Side chain substitutions in a minibinder against the transcriptional repressor SdpR

The target is SdpR from Synergistota, possibly a single domain of it: MIDDTQMKKTAILKGLAHPVRMSIVEELATREMCVCDIAEMFHFDRTTISKHLALMKSLGILEDRREGLNVYYSLRMECLAQLLSCVERVVLGEDPGLFPAGCDCDSREARR

The starting binder has 87 residues: SKYSAAQLKAAIKNANQPIIDFLEKKASGNGISEDDVEELEKLKAELSEMRAYAAEELAAAGGDDEEMAKILYELQSGIDIIEIILQ

Predicted structure:
């Protein structure tokens, strides 16, 4: 049976399933940013970026704070940056960090 | 053609604020009313029609239309977000 926990995890992963949203998470892993700087970085109008930010905030991925007229976003689920880094290494054919050192499925065992 | 690229982009942009408003309403704990569901389903139906058109246009170009591919991606994003709100 698919329970409520699995559905909530799916929603969070759907919140990552967009190239712009992945890039925003990666940028926010190192610093917080205001909406205007994020929109400028991705060359989108502000409402398009605000929609992506609103989704990720609603899922608990991001959090915001207000400072005067500015809204700053930061990464709340810092673990997601690590997840995206893992996926990136696999996509690029790189094998550091997330696979055990000396992965036992290497071809030496198969040769025996 | 049924939709120009400008019309598709306008639909994406016009959907942004309603989607943001509903996301904030749900996040605040106020819930999504039956009237809200009807509005969201109507918006989703509109975006879905445009996505189907954009997908056909991209396929007719052999997948070689970068502008239409971006439009398709953003239409799908709006639909996906509405589905998340409705869950």
């Amino acid at each position: 049976m698919i329970d409520d926990t699995q559905m909530k995890k799916t929603a969070i992963l759907k919140g990552l399933a967009h190239p712009v949203r992945m890039s925003i998470v990666e940028e926010l892993a190192t610093r917080e940013m205001c909406v205007c700087d994020i929109a400028e970085m991705f060359h989108f109008d502000r409402t398009t970026i605000s929609k992506h930010l609103a989704l990720m905030k609603s899922l608990g991925i991001l959090e915001d704070r207000r400072e005067g007229l500015n809204v700053y976003y930061s990464l709340r689920m810092e673990c997601l940056a690590q997840l995206l880094s893992c996926v990136e290494r696999v996509v690029l054919g790189e094998d550091p960090g997330l696979f055990p050192a000396g992965c036992d499925c290497d071809s030496r065992e198969a040769r025996r | 053609s049924k939709y120009s690229a400008a019309q598709l982009k306008a639909a994406i942009k016009n959907a942004n604020q309603p989607i943001i408003d509903f996301l904030e309403k749900k996040a605040s704990g106020n819930g999504i009313s039956e009237d809200d569901v009807e509005e969201l389903e109507k918006l989703k139906a509109e975006l879905s029609e445009m996505r189907a058109y954009a997908a056909e246009e991209l396929a007719a170009a052999g997948g070689d239309d970068e502008e239409m591919a971006k439009i398709l991606y953003e239409l799908q994003s709006g639909i996906d977000i509405i589905e998340i709100i409705l869950q």

The binder lays helices 1 and 3 against a mostly helical site. Helix 1 meets target Asp45, Thr47, Thr48, Ser50, Lys51, Ala54 and Leu55. Helix 3 shares Lys51 and Leu55 and also reaches target Lys14, His18, Pro19 and Arg21. All structures and binding effects here are computed, not measured.

Each trial changes one residue of the working design, meaning the best sequence so far. Substituted residues are always the binder's, and the partners they touch are the target's.

Trial 1 changes Asn16 to Ser. The asparagine, on helix 1, hydrogen bonds to Thr47, Thr48 and Lys51. Checked in silico, this looks like a downgrade. Serine still rests against Thr47 and Lys51 but makes none of those hydrogen bonds, probably because its short hydroxyl lacks the reach of the amide. Asn16 stays.

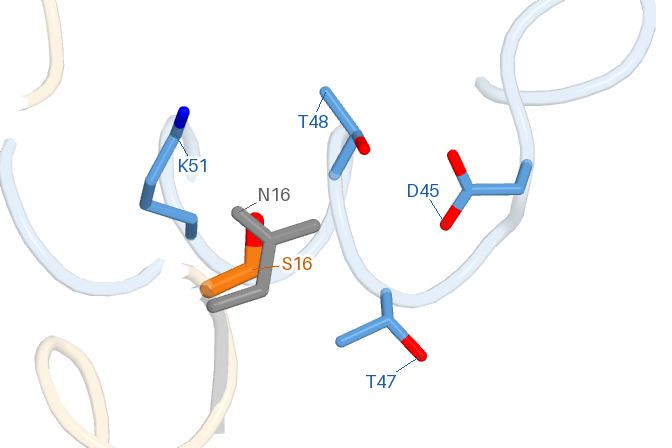
Asn16 to Ser, with the old side chain gray, the new one orange, and target Asp45, Thr47, Thr48 and Lys51 blue. Only one of the repeated predictions is pictured each time, with dashes for its possible hydrogen bonds; the text counts only contacts that most of the models share.

Trial 2 changes Ile84 to Tyr on helix 3, where the isoleucine touches Lys14 and Leu55. For binding to the target, this is predicted to be beneficial. Tyrosine gives up Lys14, keeps Leu55, adds Ser58 and Leu59, and hydrogen bonds to both the side chain and backbone of Ser58. A ring tipped with a hydroxyl seems well matched to leucines lying beside a serine. Tyr84 joins the working design.

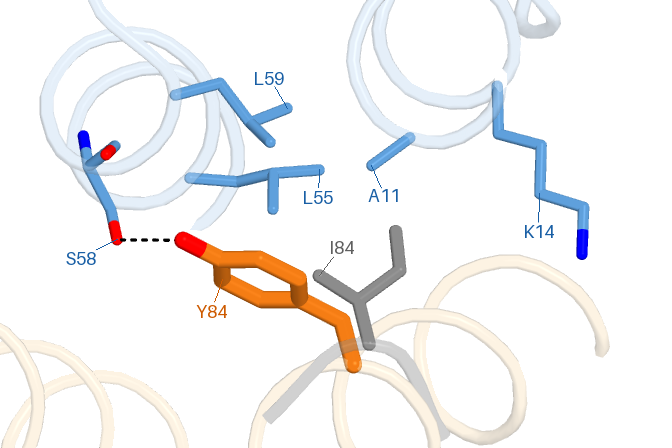
Ile84 to Tyr, with target Lys14, Leu55, Ser58 and Leu59.

Trial 3 changes Lys13 to Arg. In the current model, this helix 1 lysine only grazes Asp45 and Thr47. The substitution is neutral with respect to predicted affinity. Arginine settles against Asp45 without forming a salt bridge, so trading one long cation for another apparently adds little. Lys13 stays.

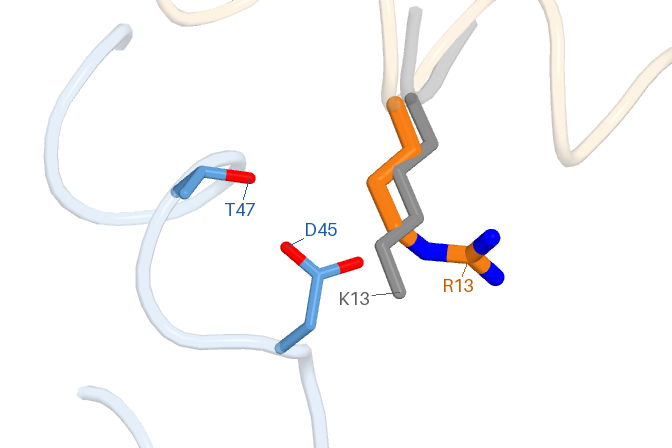
Lys13 to Arg, with target Asp45 and Thr47.

Trial 4 changes Glu74 to Asp. From helix 3, the glutamate hydrogen bonds to His18 and His52 and forms a salt bridge with Lys51. The model suggests this disfavors complex formation. Aspartate holds no lasting contact with the target. Its charge is the same, so the likely problem is that it is one methylene too short. Glu74 is retained.

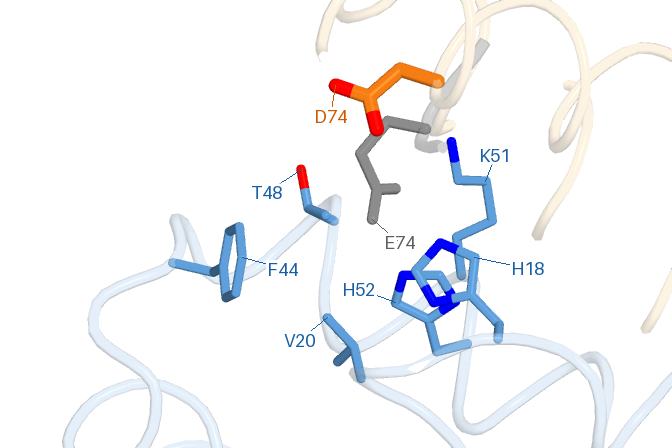
Glu74 to Asp, with target His18, Lys51 and His52.

Trial 5 changes Ile20 to Val, at a helix 1 position lying against Ser50 and Lys51. This is computed to be unfavorable for binding. Valine keeps Lys51 but touches Ala54 in place of Ser50. With one carbon fewer it may fill the space less well, and the isoleucine stays.

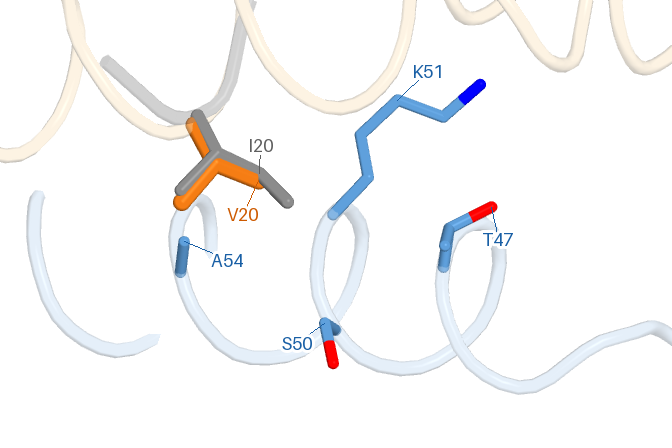
Ile20 to Val, with target Thr47, Ser50, Lys51 and Ala54.

Trial 6 changes Ile20 to Leu, again starting from the contacts with Ser50 and Lys51. Predicted binding is worse than that of the working design. Leucine touches the same residues, so the contacts alone don't explain the drop. The branching of isoleucine, which is kept, may simply fit better.

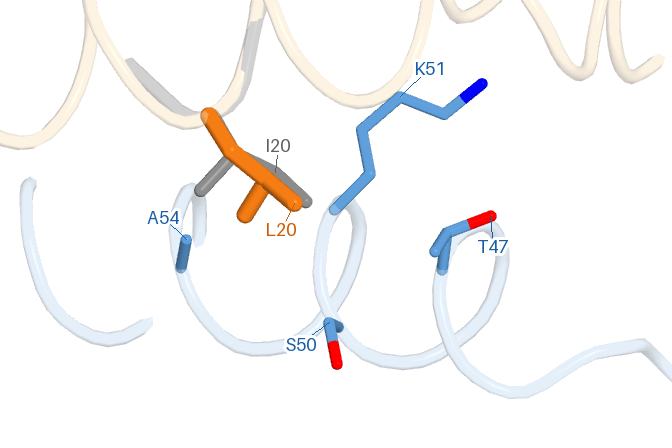
Ile20 to Leu, with target Thr47, Ser50, Lys51 and Ala54.

Trial 7 changes Tyr84 to Trp. The tyrosine covers Leu55, Ser58 and Leu59 and hydrogen bonds to Ser58. In silico, the swap looks like a step down. Tryptophan touches only Leu59, and the hydrogen bonds are gone. This suggests that tyrosine's shape and hydroxyl matter more than aromatic bulk, and Tyr84 remains.

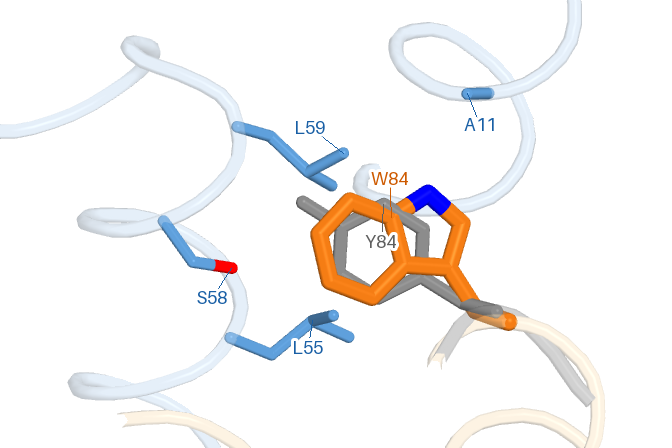
Tyr84 to Trp, with target Leu55, Ser58 and Leu59.

Trial 8 changes Ile19 to Asp on helix 1, where the isoleucine leans on Lys51. The modelled effect on binding is detrimental. Aspartate still touches Lys51 but forms no salt bridge. Much of a lysine is hydrocarbon, so the change probably sacrifices nonpolar packing and partly buries an unpaired charge. Ile19 stays.

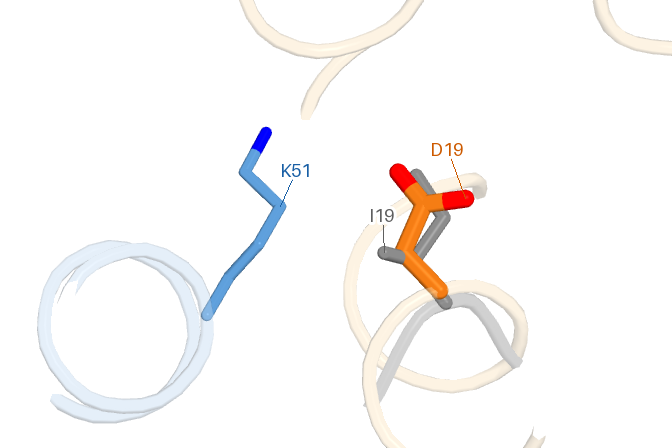
Ile19 to Asp, with target Lys51.

Trial 9 changes Asn16 to Phe, replacing the amide that bonds to Thr47, Thr48 and Lys51. The substitution sharply reduces predicted affinity. The variant cannot be placed reliably on the target, so there are no new contacts to interpret. Plausibly, a large ring with no hydrogen bonding groups crowds this polar spot. Asn16 is kept.

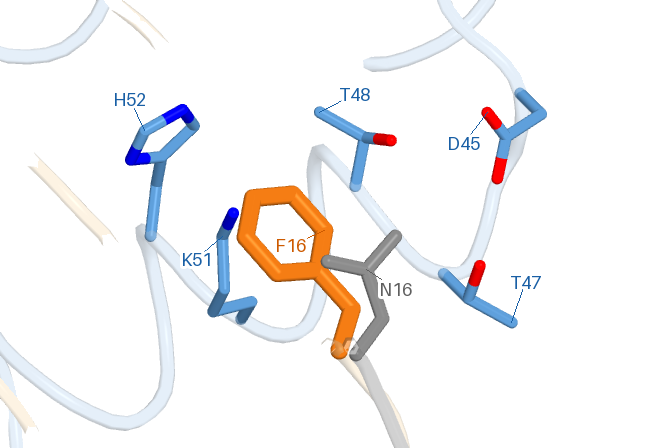
Asn16 to Phe, overlaid on the earlier design's pose, with target Thr47, Thr48, Lys51 and His52.

Trial 10 changes Ser77 to Asp. This helix 3 serine hydrogen bonds to Arg21. The change is expected to strongly favor complex formation. Aspartate forms a salt bridge with Arg21 and sits against His18. Nearby, binder Tyr73 gains a hydrogen bond to the backbone of target Ala17, while binder Glu74 gains packing against His18 but loses its Lys51 salt bridge and His52 hydrogen bond. Pairing a carboxylate with the arginine is the likeliest source of the gain, though the neighboring shifts may contribute. Asp77 joins Tyr84 in the working design.

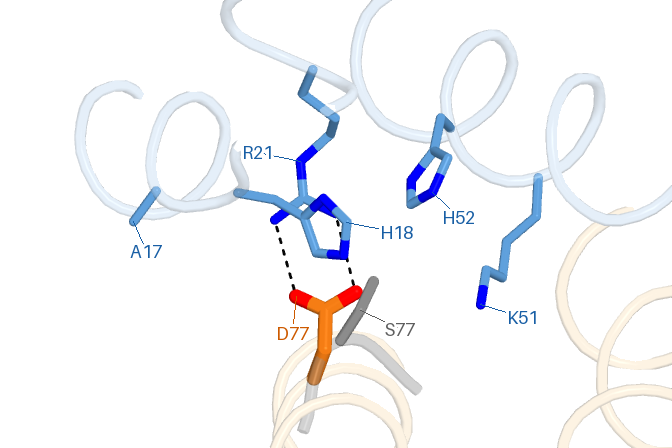
Ser77 to Asp, with target Ala17, His18, Arg21, Lys51 and His52.

Trial 11 changes Leu23 to His on helix 1, where the leucine covers Ala54 and Leu55. This is predicted to be very unfavorable for binding. Histidine keeps both contacts and even hydrogen bonds to Ser58. However, binder Tyr84 loses its packing and side chain hydrogen bond with that serine, and binder Lys13 comes off Asp45. The histidine may be competing with the tyrosine while also putting a polar ring on a nonpolar patch. Leu23 stays.

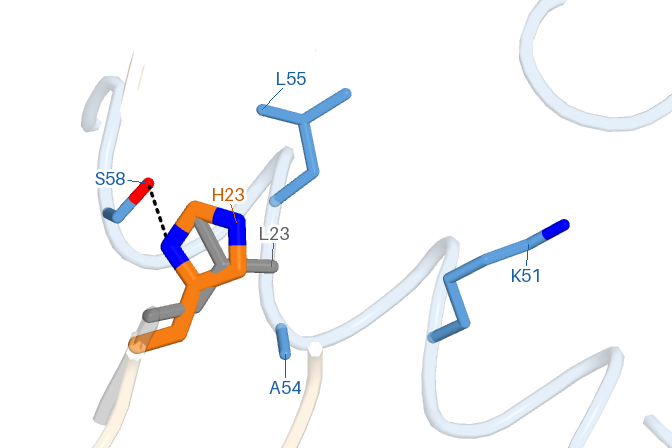
Leu23 to His, with target Lys51, Ala54, Leu55 and Ser58.

Trial 12 changes Asp80 to Glu, at a helix 3 position with no consistent target partner. Computed binding is on par with that of the working design, which keeps Asp80. The longer acid finds no partner either. Binder Lys13 again loses Asp45, which suggests that this contact is worth little and was not the main trouble in trial 11.

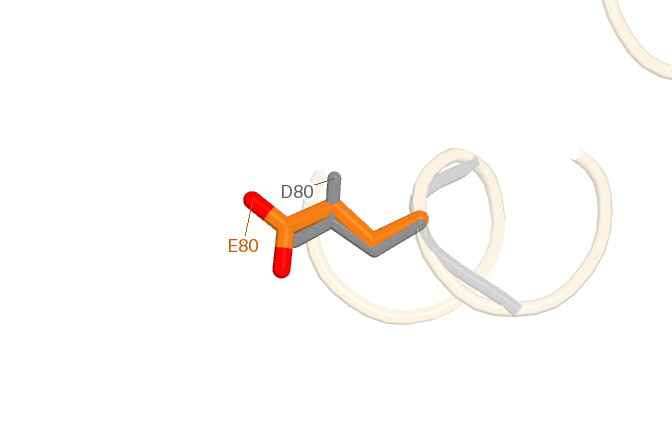
Asp80 to Glu, with no target residue near enough to draw.

Trial 13 repeats Lys13 to Arg, now with Asp77 present and the lysine resting against Asp45. Checked in silico, it looks like a wash. This time it is arginine that only brushes Asp45 and Thr47, the reverse of trial 3. A contact that comes and goes with so little effect is probably peripheral. The lysine stays.

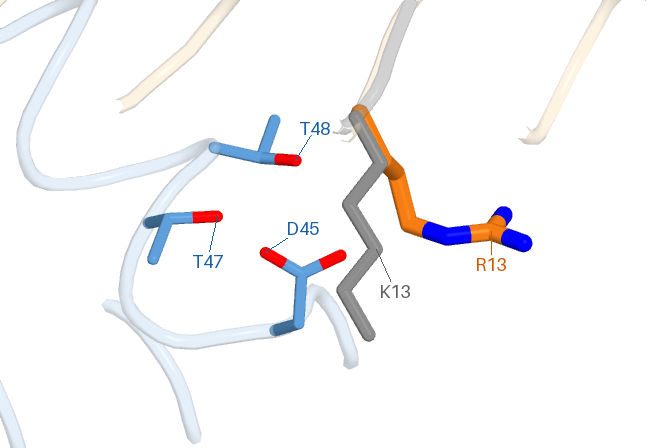
Lys13 to Arg, with target Asp45, Thr47 and Thr48.

Trial 14 changes Lys70 to Arg on helix 3, where the lysine makes no sustained contact with the target. For binding, the prediction is neutral. Arginine also fails to engage and carries the same charge, so the target presumably sees little difference. Lys70 is kept.

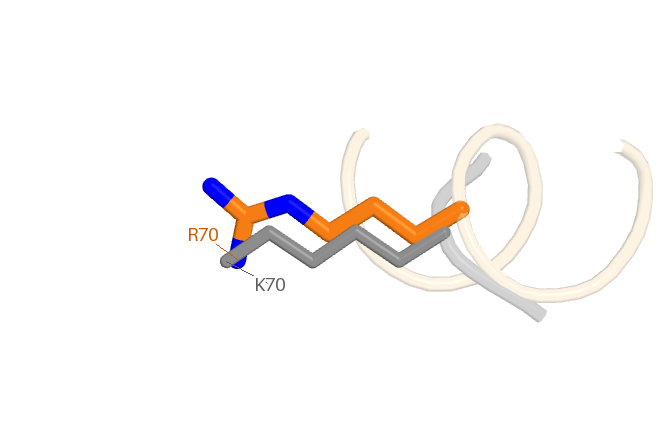
Lys70 to Arg, with no target residue close enough to show.

Trial 15 changes Asp64 to Leu, in a binder loop where the aspartate has no regular target contact. The substitution leaves modelled affinity about the same and is not carried forward. Leucine picks up no contact, and the position is probably too far from the site for even this large chemical change to register.

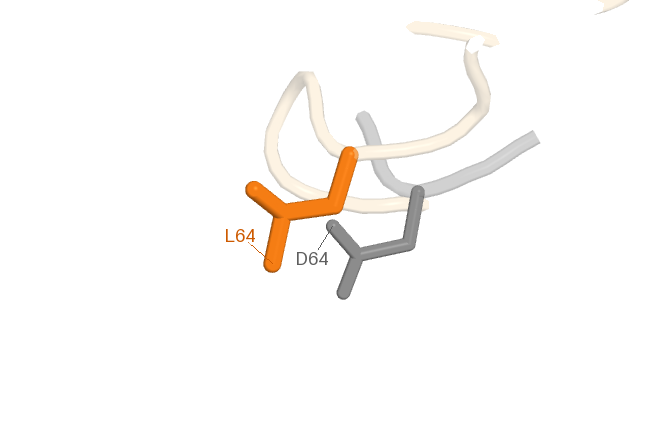
Asp64 to Leu, with no target residue within drawing range.

Trial 16 changes Ile20 to Gln, returning to the side chain that lies on Ser50 and Lys51. By the prediction, this strongly disfavors complex formation. Glutamine touches Ser50 and Ala54 but loses Lys51, which valine and leucine both kept. Together these variants suggest that the position needs a nonpolar side chain first and isoleucine's particular shape second. Ile20 remains.

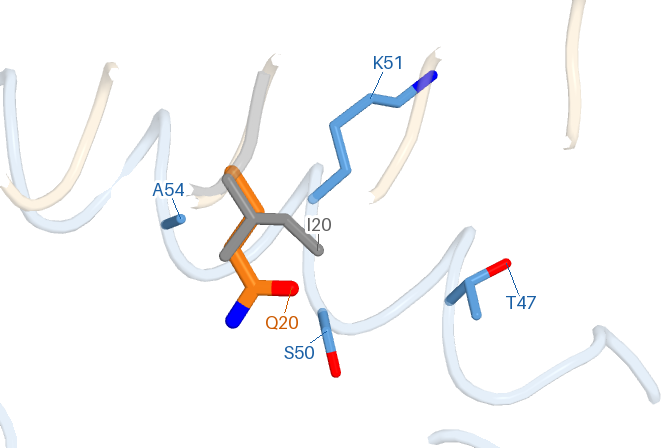
Ile20 to Gln, with target Thr47, Ser50, Lys51 and Ala54.

The best design overall carries Ile84 to Tyr and Ser77 to Asp. It is predicted to bind far better than the starting binder, and its interface is modelled with confidence.

Its sequence is: SKYSAAQLKAAIKNANQPIIDFLEKKASGNGISEDDVEELEKLKAELSEMRAYAAEELAAAGGDDEEMAKILYELQDGIDIIEYILQ

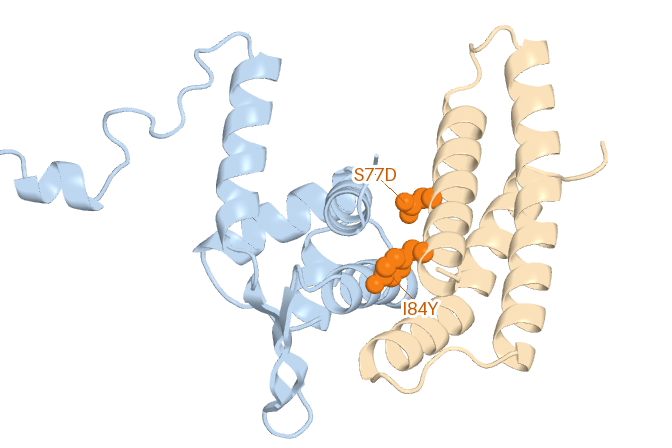
The whole final complex, with the target pale blue, the binder pale orange, and the substituted side chains Asp77 and Tyr84 as orange spheres.

For this target, the predictions favor a nonpolar center flanked by well placed polar groups. In the center, binder Ile19, Ile20, Leu23 and Ile81 cover target Ser50, Lys51, Ala54 and Leu55, with isoleucine preferred over every alternative tried at position 20. Around it, they favor an asparagine at 16 to hydrogen bond with target Thr47, Thr48 and Lys51, a glutamate at 74 to reach His18, an aspartate at 77 to pair with Arg21, and a tyrosine at 84 to cover Leu55 and Leu59 while bonding to Ser58. Binder Tyr73 also meets target Ala17, His18 and Pro19, though neither it nor Ile81 was varied.

The predictions argue against shortening the side chains at binder positions 16 and 74, placing phenylalanine at 16 or tryptophan at 84, and putting polar residues in the center, even where a target lysine or serine looks like an available partner. They show little to gain from the substitutions tried at 13, 64, 70 and 80, where the binder touches the target loosely or not at all.